The target is a glycoside hydrolase family 95-like protein from Paenibacillus aceris, or possibly one domain of it. Its binding site consists mainly of strands, together with nearby loops and a short helix, and offers hydrophobic side chains alongside several arginines.

Target sequence: MPGAWASGFIKGLRARGGFLVDLAWEKGRLSEATIQASRDGICTVRSSWPIVVVLNEEEIACSNMGQLTSFNVQHGNIYQIIAR

Starting minibinder, 94 residues: DRRRARDEDDDVELYLEAIARGFARQSRRALSSGRSSRRELRAAFAEAVLQVLREEAAEEDEEELEEILREYREALSRGSIAEELEALRRELRQ

This is the structural model for those sequences.
């Protein structure tokens, strides 16, 4: 079976905390996501892969604890999550 | 009430990898299976995502895990995700 893991995307998932999330996966794993914040606060992403968070094409500072990556968000900003 | 402190809404963990893996797992099954209704597809995707969430959040205590699962079940049942599942359904009709 070519690509034993499905590849695809979904857009417009309204996740917990008022986040609007687009996800893409490849080979059965998260490859990237975008998160649009509807409020100021902290977004925490759980991932078993290293990720970086990008705002306006610049990597932003994150706090890491185990599989958790946390970063500050501001209303209206769109953050790109890139799996490494 | 059984709810934890409302402050959880200020520090919400997003299980993006678990969601993506659940979608990927079920997308492969849907592409290789016969015809399914929109409701059946939505239910199958939600269940696959929730199963992966249960696996990924196993370190949570049972009460917290059940709350997380309940909240994501509600999020996955919303209409916006149904539109994305309908796009997949159209591809399966080829």

All structures and outcomes here are computed predictions, not measurements, and real binding may differ. Each step changes the binder and compares it with the baseline, the best design up to that point.

## Step 1: p.Leu16Asp + p.Tyr72Asp

Binder Leu16, in helix 1, nestles among target Val21, Leu23, Ile35 and Val45, while Tyr72, in helix 3, rests against target Arg16. The doubly changed binder is predicted to grip the target less tightly, so the baseline stays. No reliable bound arrangement emerges. Burying a charge in the hydrophobic patch is a likely cost, though either change could contribute.

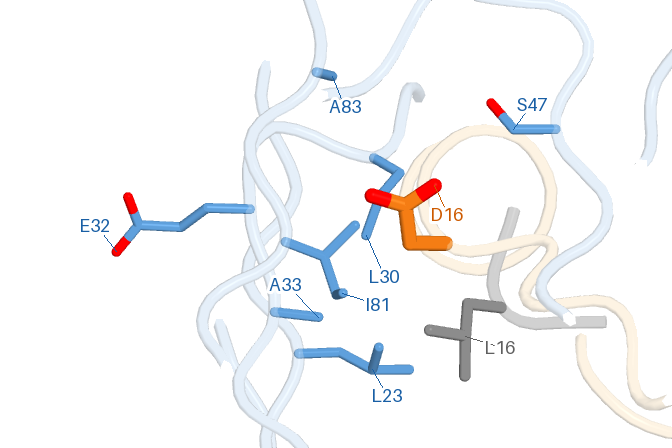
Binder p.Leu16Asp overlaid on the earlier pose, with the old side chain gray, the new one orange, and target residues including Leu23, Leu30 and Ala33 blue. Dashes in these pictures mark polar contacts in a single prediction; the text counts only contacts that most of the models share.

## Step 2: p.Ala20Arg + p.Arg28Met

In binder helix 1, Ala20 touches target Leu30 and Arg28 grazes target Trp5. Once these changes are introduced, the modelled interaction weakens, and both are dropped. The variant's placement is uncertain, but a long, charged arginine may fit poorly against the target leucine.

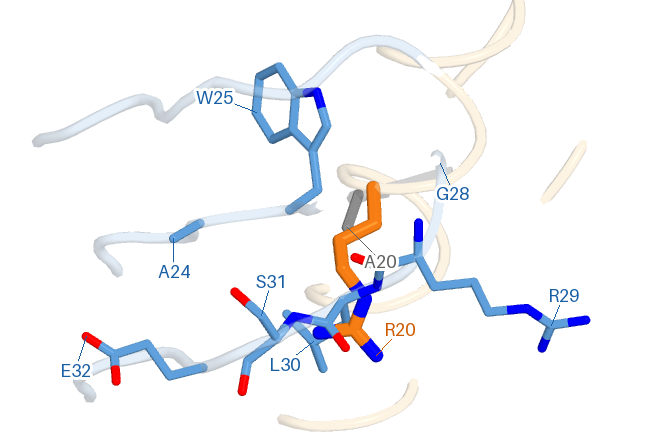
Binder p.Ala20Arg overlaid on the earlier pose, near target Trp25, Arg29 and Leu30.

## Step 3: p.Tyr15Leu + p.Ala24Pro

Binder Tyr15 leans from a loop onto target Arg46, and Ala24, in helix 1, meets target Trp25 and Gly28. The variant's predicted affinity is lower than that of the baseline, which is retained. Its contacts cannot be assigned confidently. Proline lacks the backbone hydrogen that a helix needs, so it may distort helix 1.

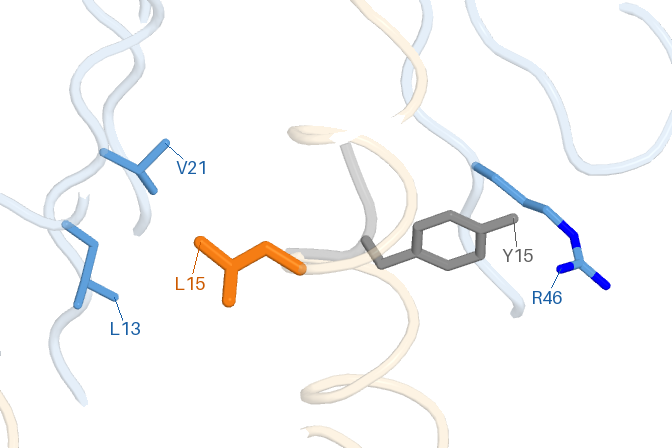
Binder p.Tyr15Leu with target Leu13, Val21 and Arg46.

## Step 4: p.Ala20Ser + p.Leu76Val

Binder Ala20 sits against target Leu30, while Leu76, in helix 3, only brushes target Leu13. The variant is expected to bind less strongly and is set aside. Without a dependable pose, one can only infer that serine's hydroxyl suits a nonpolar neighbor poorly, or that the branched valine unsettles its helix.

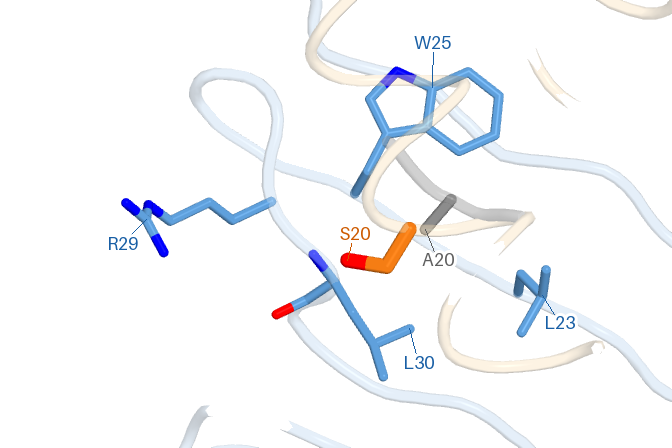
Binder p.Ala20Ser overlaid on the earlier pose, beside target Leu23, Trp25, Arg29 and Leu30.

## Step 5: p.Val12Asp + p.Ala24Arg + p.Ser80Pro

Val12, in the binder's strand, contacts target Arg16 and Gly17. Binder Ala24 meets target Trp25 and Gly28, and the loop residue Ser80 skims target Gly12 and Arg14. Set against the baseline, the variant binds more weakly in the prediction and is discarded. Its position on the target is unresolved. Arginine may crowd the space alanine occupies, but the three effects cannot be separated.

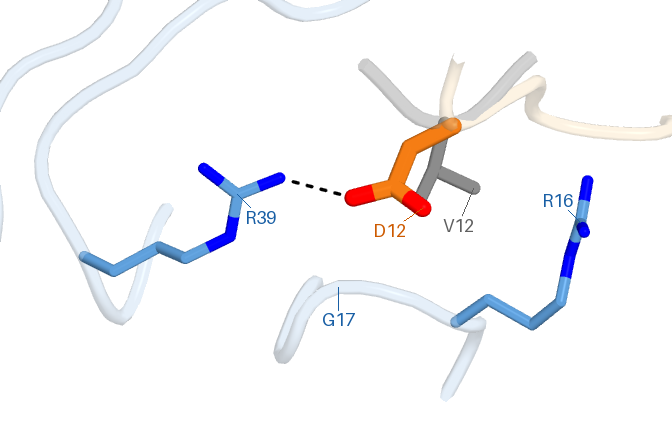
Binder p.Val12Asp with target Arg16, Gly17 and Arg39.

## Step 6: p.Phe23Leu + p.Ala24Leu

In binder helix 1, Phe23 lies against target Ile10 and Trp25, and Ala24 shares that tryptophan. The double-leucine form is predicted to hold the target less tightly, leaving the baseline in place. No trustworthy complex results. Both positions remain hydrophobic, which suggests that shape matters: a flat ring is lost and its small neighbor grows.

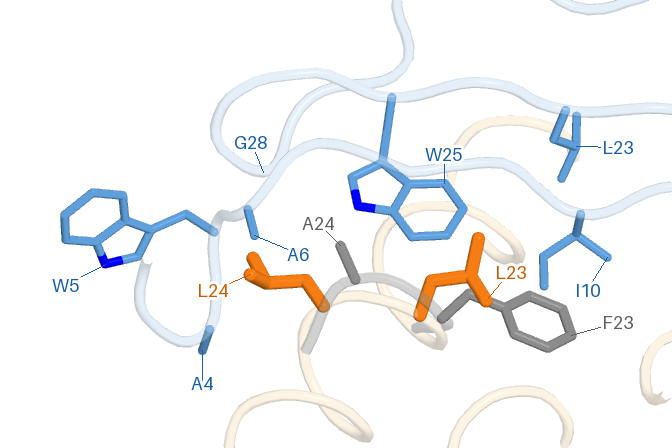
Binder p.Phe23Leu + p.Ala24Leu near target Trp5, Ile10, Trp25 and Gly28.

## Step 7: p.Asp11Gly + p.Arg21Glu

Asp11, in the binder's strand, hydrogen-bonds to target Thr44, while Arg21, in helix 1, scarcely reaches target Gly28 and Arg29. With both changes in place, the computed interaction weakens, and neither is kept. The new contacts are uncertain, but glycine removes a hydrogen-bonding side chain and may loosen the strand.

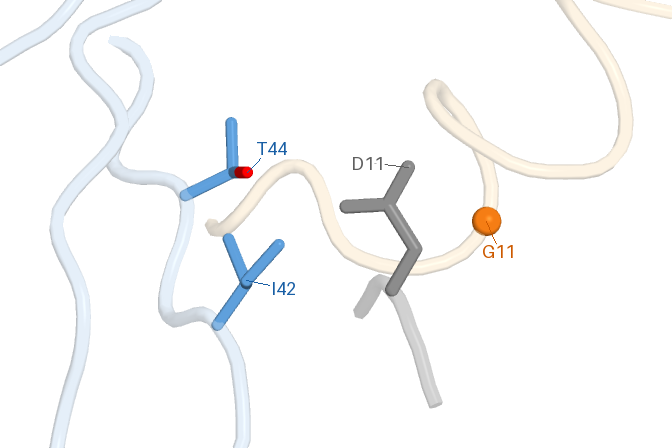
Binder p.Asp11Gly overlaid on the earlier pose, beside target Ile42 and Thr44.

## Step 8: p.Glu13Asn + p.Tyr72Phe

Glu13, in the binder's strand, forms a salt bridge with target Arg46 and touches target Thr44 and Leu68. Binder Tyr72 rests on target Arg16. Predicted affinity falls below the baseline's, so the pair is rejected. The variant has no well-defined placement. Losing the charge pair is a plausible cause, although tyrosine's missing hydroxyl could also matter.

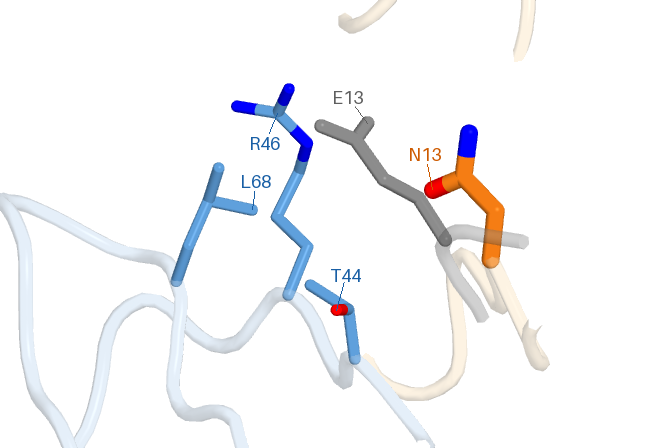
Binder p.Glu13Asn with target Thr44, Arg46 and Leu68.

## Step 9: p.Tyr15Gln + p.Glu17Thr

Binder Tyr15 contacts target Arg46, and Glu17, in helix 1, hydrogen-bonds to both the side chain and backbone of target Ser48. This variant is expected to bind less strongly, and the baseline holds. The bound geometry is unclear, but threonine may be too short to reproduce glutamate's bonds.

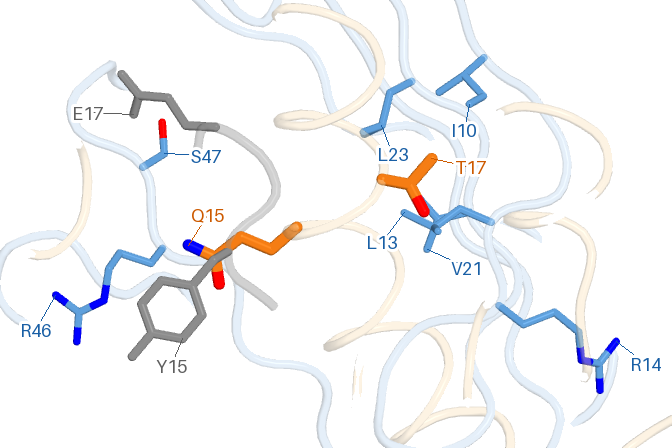
Binder p.Tyr15Gln + p.Glu17Thr overlaid on the earlier pose, near target Leu13, Val21, Arg46 and Ser47.

## Step 10: p.Glu17Asn + p.Ala24Val

Binder Glu17 bonds to target Ser48, and Ala24 fits against target Trp25 and Gly28. Compared with the baseline, the variant is the weaker predicted binder and is dropped. No convincing pose is found. Shorter reach at position 17 or extra bulk at 24 could be responsible, and either reading fits the earlier steps.

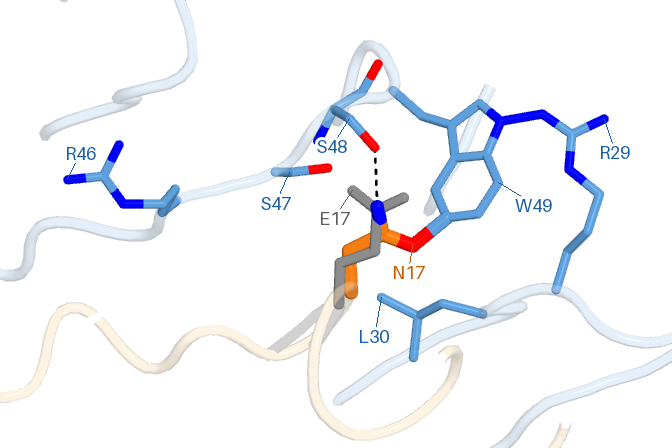
Binder p.Glu17Asn near target Ser47, Ser48 and Trp49.

## Step 11: p.Arg78Lys + p.Glu84Pro

Binder Arg78, in helix 3, lies against target Arg14, bringing like charges together. Glu84, early in helix 4, touches target Ile10. The changed binder is predicted to grip the target more tightly and becomes the baseline.

Lys78 makes no lasting target contact, while Pro84 keeps the contact with target Ile10. Elsewhere, binder Glu64 gains a salt bridge to target Arg16, and binder Tyr15 leaves target Arg46. Proline is often tolerated near a helix's start, and its nonpolar ring may suit isoleucine better than a carboxylate does. Reduced repulsion may also help.

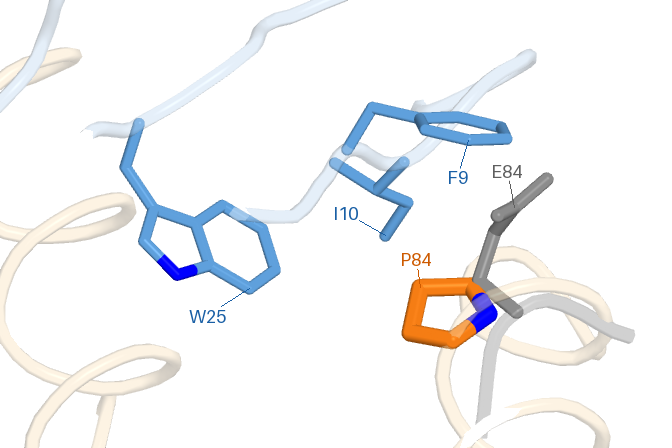
Binder p.Glu84Pro, with the old binder overlaid on the new pose, beside target Phe9, Ile10 and Trp25.

## Step 12: p.Leu14Ala + p.Leu88Met

Binder Leu14, just past the strand, contacts target Arg16, Phe19, Ile35 and Cys43 and shares a backbone hydrogen bond with target Thr44. Leu88, in helix 4, meets target Trp5. Once the pair is introduced, the modelled interaction weakens greatly, and the baseline stands. The variant cannot be placed reliably. Alanine probably leaves a hydrophobic pocket underfilled, though methionine's share is unknown.

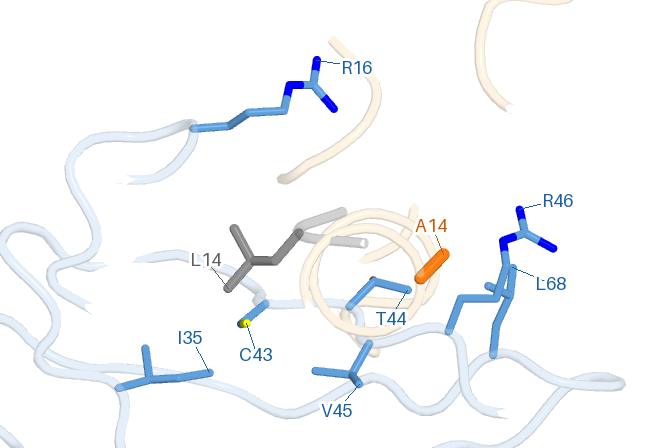
Binder p.Leu14Ala overlaid on the earlier pose, near target Arg16, Ile35, Cys43 and Thr44.

## Step 13: p.Ala20Val + p.Gly79Ala

Binder Ala20 touches target Leu30, whereas Gly79, in a loop, has no consistent partner. The variant's computed affinity is higher than the baseline's, and both changes carry forward.

Val20 reaches target Trp25 and Arg29 as well as Leu30, and binder Ala79 and Ala75 now meet target Leu13. Modest nonpolar additions seem to fill spare room, consistent with the poorer showing of the variants carrying arginine or serine at position 20.

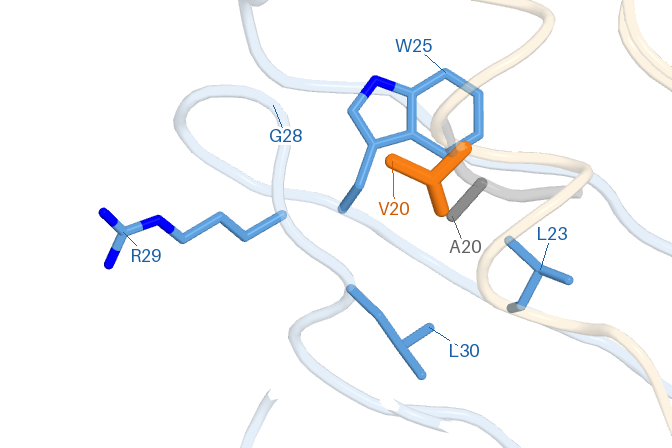
Binder p.Ala20Val near target Trp25, Arg29 and Leu30.

## Step 14: p.Ser27Trp + p.Glu91Thr

Binder Ser27, in helix 1, contacts target Ala4, and Glu91, in helix 4, lightly brushes target Pro2, Gly3 and Ala4. The variant is expected to bind less strongly and is not kept.

Both new residues touch target Trp5, and Trp27 also hydrogen-bonds to its backbone. However, binder Val12, Leu31 and Glu71 lose packing against target Gly17, Ala4 and Arg16, respectively. The bulky ring may shift the binder, buying local contacts at the expense of others.

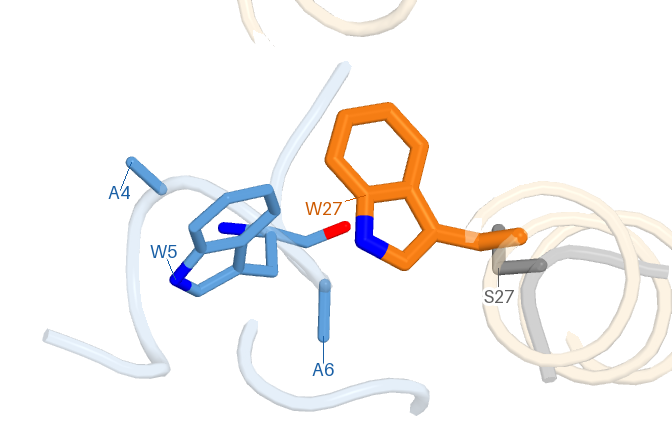
Binder p.Ser27Trp with target Ala4, Trp5 and Ala6.

## Step 15: p.Ala75Gly + p.Lys78Arg + p.Ser80Asp

In binder helix 3, Ala75 touches target Leu13 and Lys78 grazes target Gly12. Binder Ser80 lies against target Lys11, their backbones hydrogen-bonded. Versus the baseline, the variant is predicted to bind tighter, and it takes over.

Gly75 makes only faint contact, Arg78 again approaches the like-charged target Arg14, and Asp80 preserves serine's contacts. Binder Glu13 and Glu83 gain hydrogen bonds to the backbones of target Arg16 and Phe9, respectively. Aspartate may complement the target lysine's charge, but no salt bridge appears, and the local contacts do not clearly explain the gain.

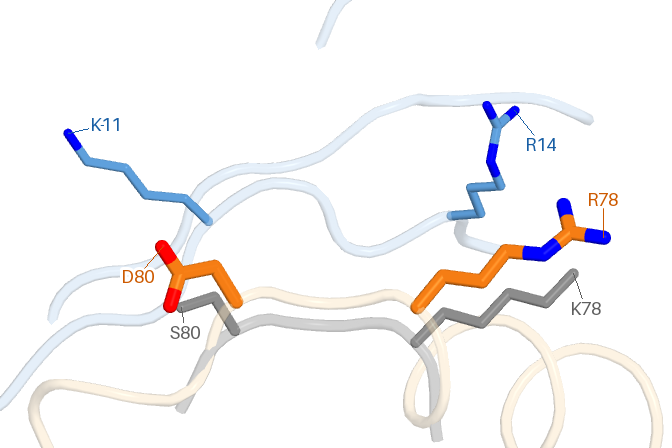
Binder p.Lys78Arg + p.Ser80Asp with target Lys11 and Arg14.

## Step 16: p.Ser27Ala + p.Ile81Tyr

Binder Ser27 now sits against target Trp5, and binder Ile81, in a loop, against target Ile10. This form of the binder grips more tightly in the model and becomes the baseline.

Ala27 contacts target Pro2 and Trp5, while Tyr81 stays on target Ile10. Binder Phe23 and Phe45 also gain contact with target Trp5, although hydrogen bonds to target Ile42 and Thr44 are lost. A small nonpolar residue at 27 may let the binder close around the target tryptophan, though Tyr81 could share the credit.

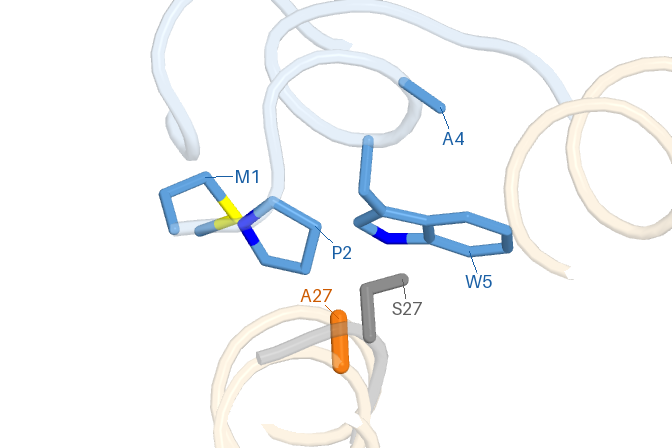
Binder p.Ser27Ala with target Met1, Pro2, Ala4 and Trp5.

## Step 17: p.Glu13Val + p.Glu83His

Binder Glu13 touches target Thr44 and forms a salt bridge with target Arg46, while Glu83, in helix 4, rests on target Phe9. With these changes, the predicted interaction weakens sharply, and both are discarded.

Val13 still touches target Thr44 but cannot form the salt bridge, and His83 hardly reaches target Phe9. Binder Val12 also loses its backbone bond to target Ile42. Together with step 8, this suggests that the charge at position 13 matters, though neither step isolates it.

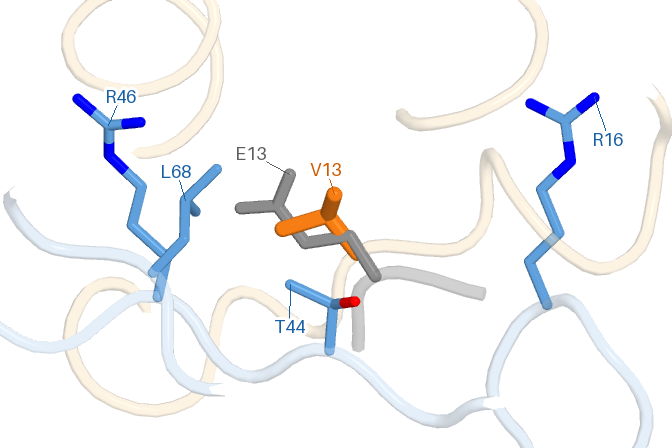
Binder p.Glu13Val with target Arg16, Thr44, Arg46 and Leu68.

## Step 18: p.Glu64Gln + p.Glu91Asp

Binder Glu64, in helix 3, forms a salt bridge with target Arg16. Binder Glu91 now touches target Pro2 and Ala4 and hydrogen-bonds to the backbone of target Gly3 and Ala4. The variant's computed affinity is lower, so the baseline remains.

Neutral Gln64 only grazes target Arg16, and the shorter Asp91 keeps just the bond to target Ala4. Binder Ala27 and Leu88 also lose target Pro2. Even conservative changes can apparently cost useful charge or reach.

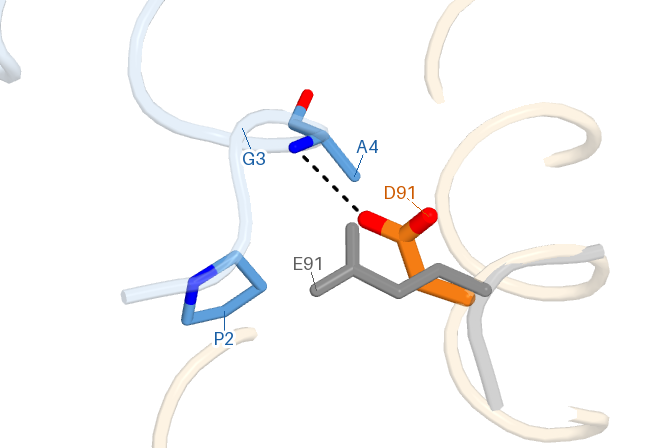
Binder p.Glu91Asp with target Pro2, Gly3 and Ala4.

## The resulting design

The best design comes from step 16 and is predicted to bind far better than the start. It carries p.Ala20Val + p.Ser27Ala + p.Ala75Gly + p.Gly79Ala + p.Ser80Asp + p.Ile81Tyr + p.Glu84Pro, with position 78 back to arginine.

Final sequence: DRRRARDEDDDVELYLEAIVRGFARQARRALSSGRSSRRELRAAFAEAVLQVLREEAAEEDEEELEEILREYREGLSRADYAEPLEALRRELRQ

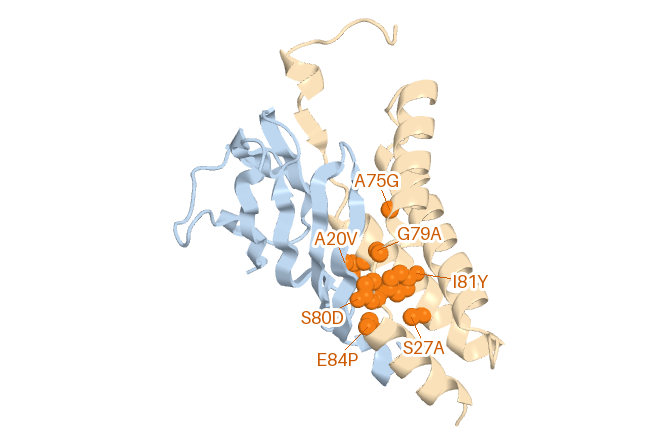
The whole final complex, with the target pale blue, the binder pale orange, and side chains that differ from the start as orange spheres.

## What this target wants

Because every step combines changes, preferences at single positions are inferences. The predictions favor a hydrophobic center, with binder Leu14 against target Phe19, Ile35 and Cys43, Leu16 against target Val21 and Val45, and aromatic Phe23 against target Trp5, Ile10 and Trp25. Around it, they favor compact nonpolar binder residues: Val20, Ala27, Ala79 and Pro84.

At the edges, they favor the charge and reach of glutamate: binder Glu13 and Glu64 pair with target Arg46 and Arg16, Glu17 bonds to target Ser48, and Glu91 to the backbone of target Gly3 and Ala4. Backbone hydrogen bonds tie binder positions 12, 14 and 80 to the target's strands.

The predictions argue against charged or polar residues at binder positions 16 and 20, shrinking Leu14, bulk at 24 or 27, proline within helix 1, and neutralizing or shortening those glutamates.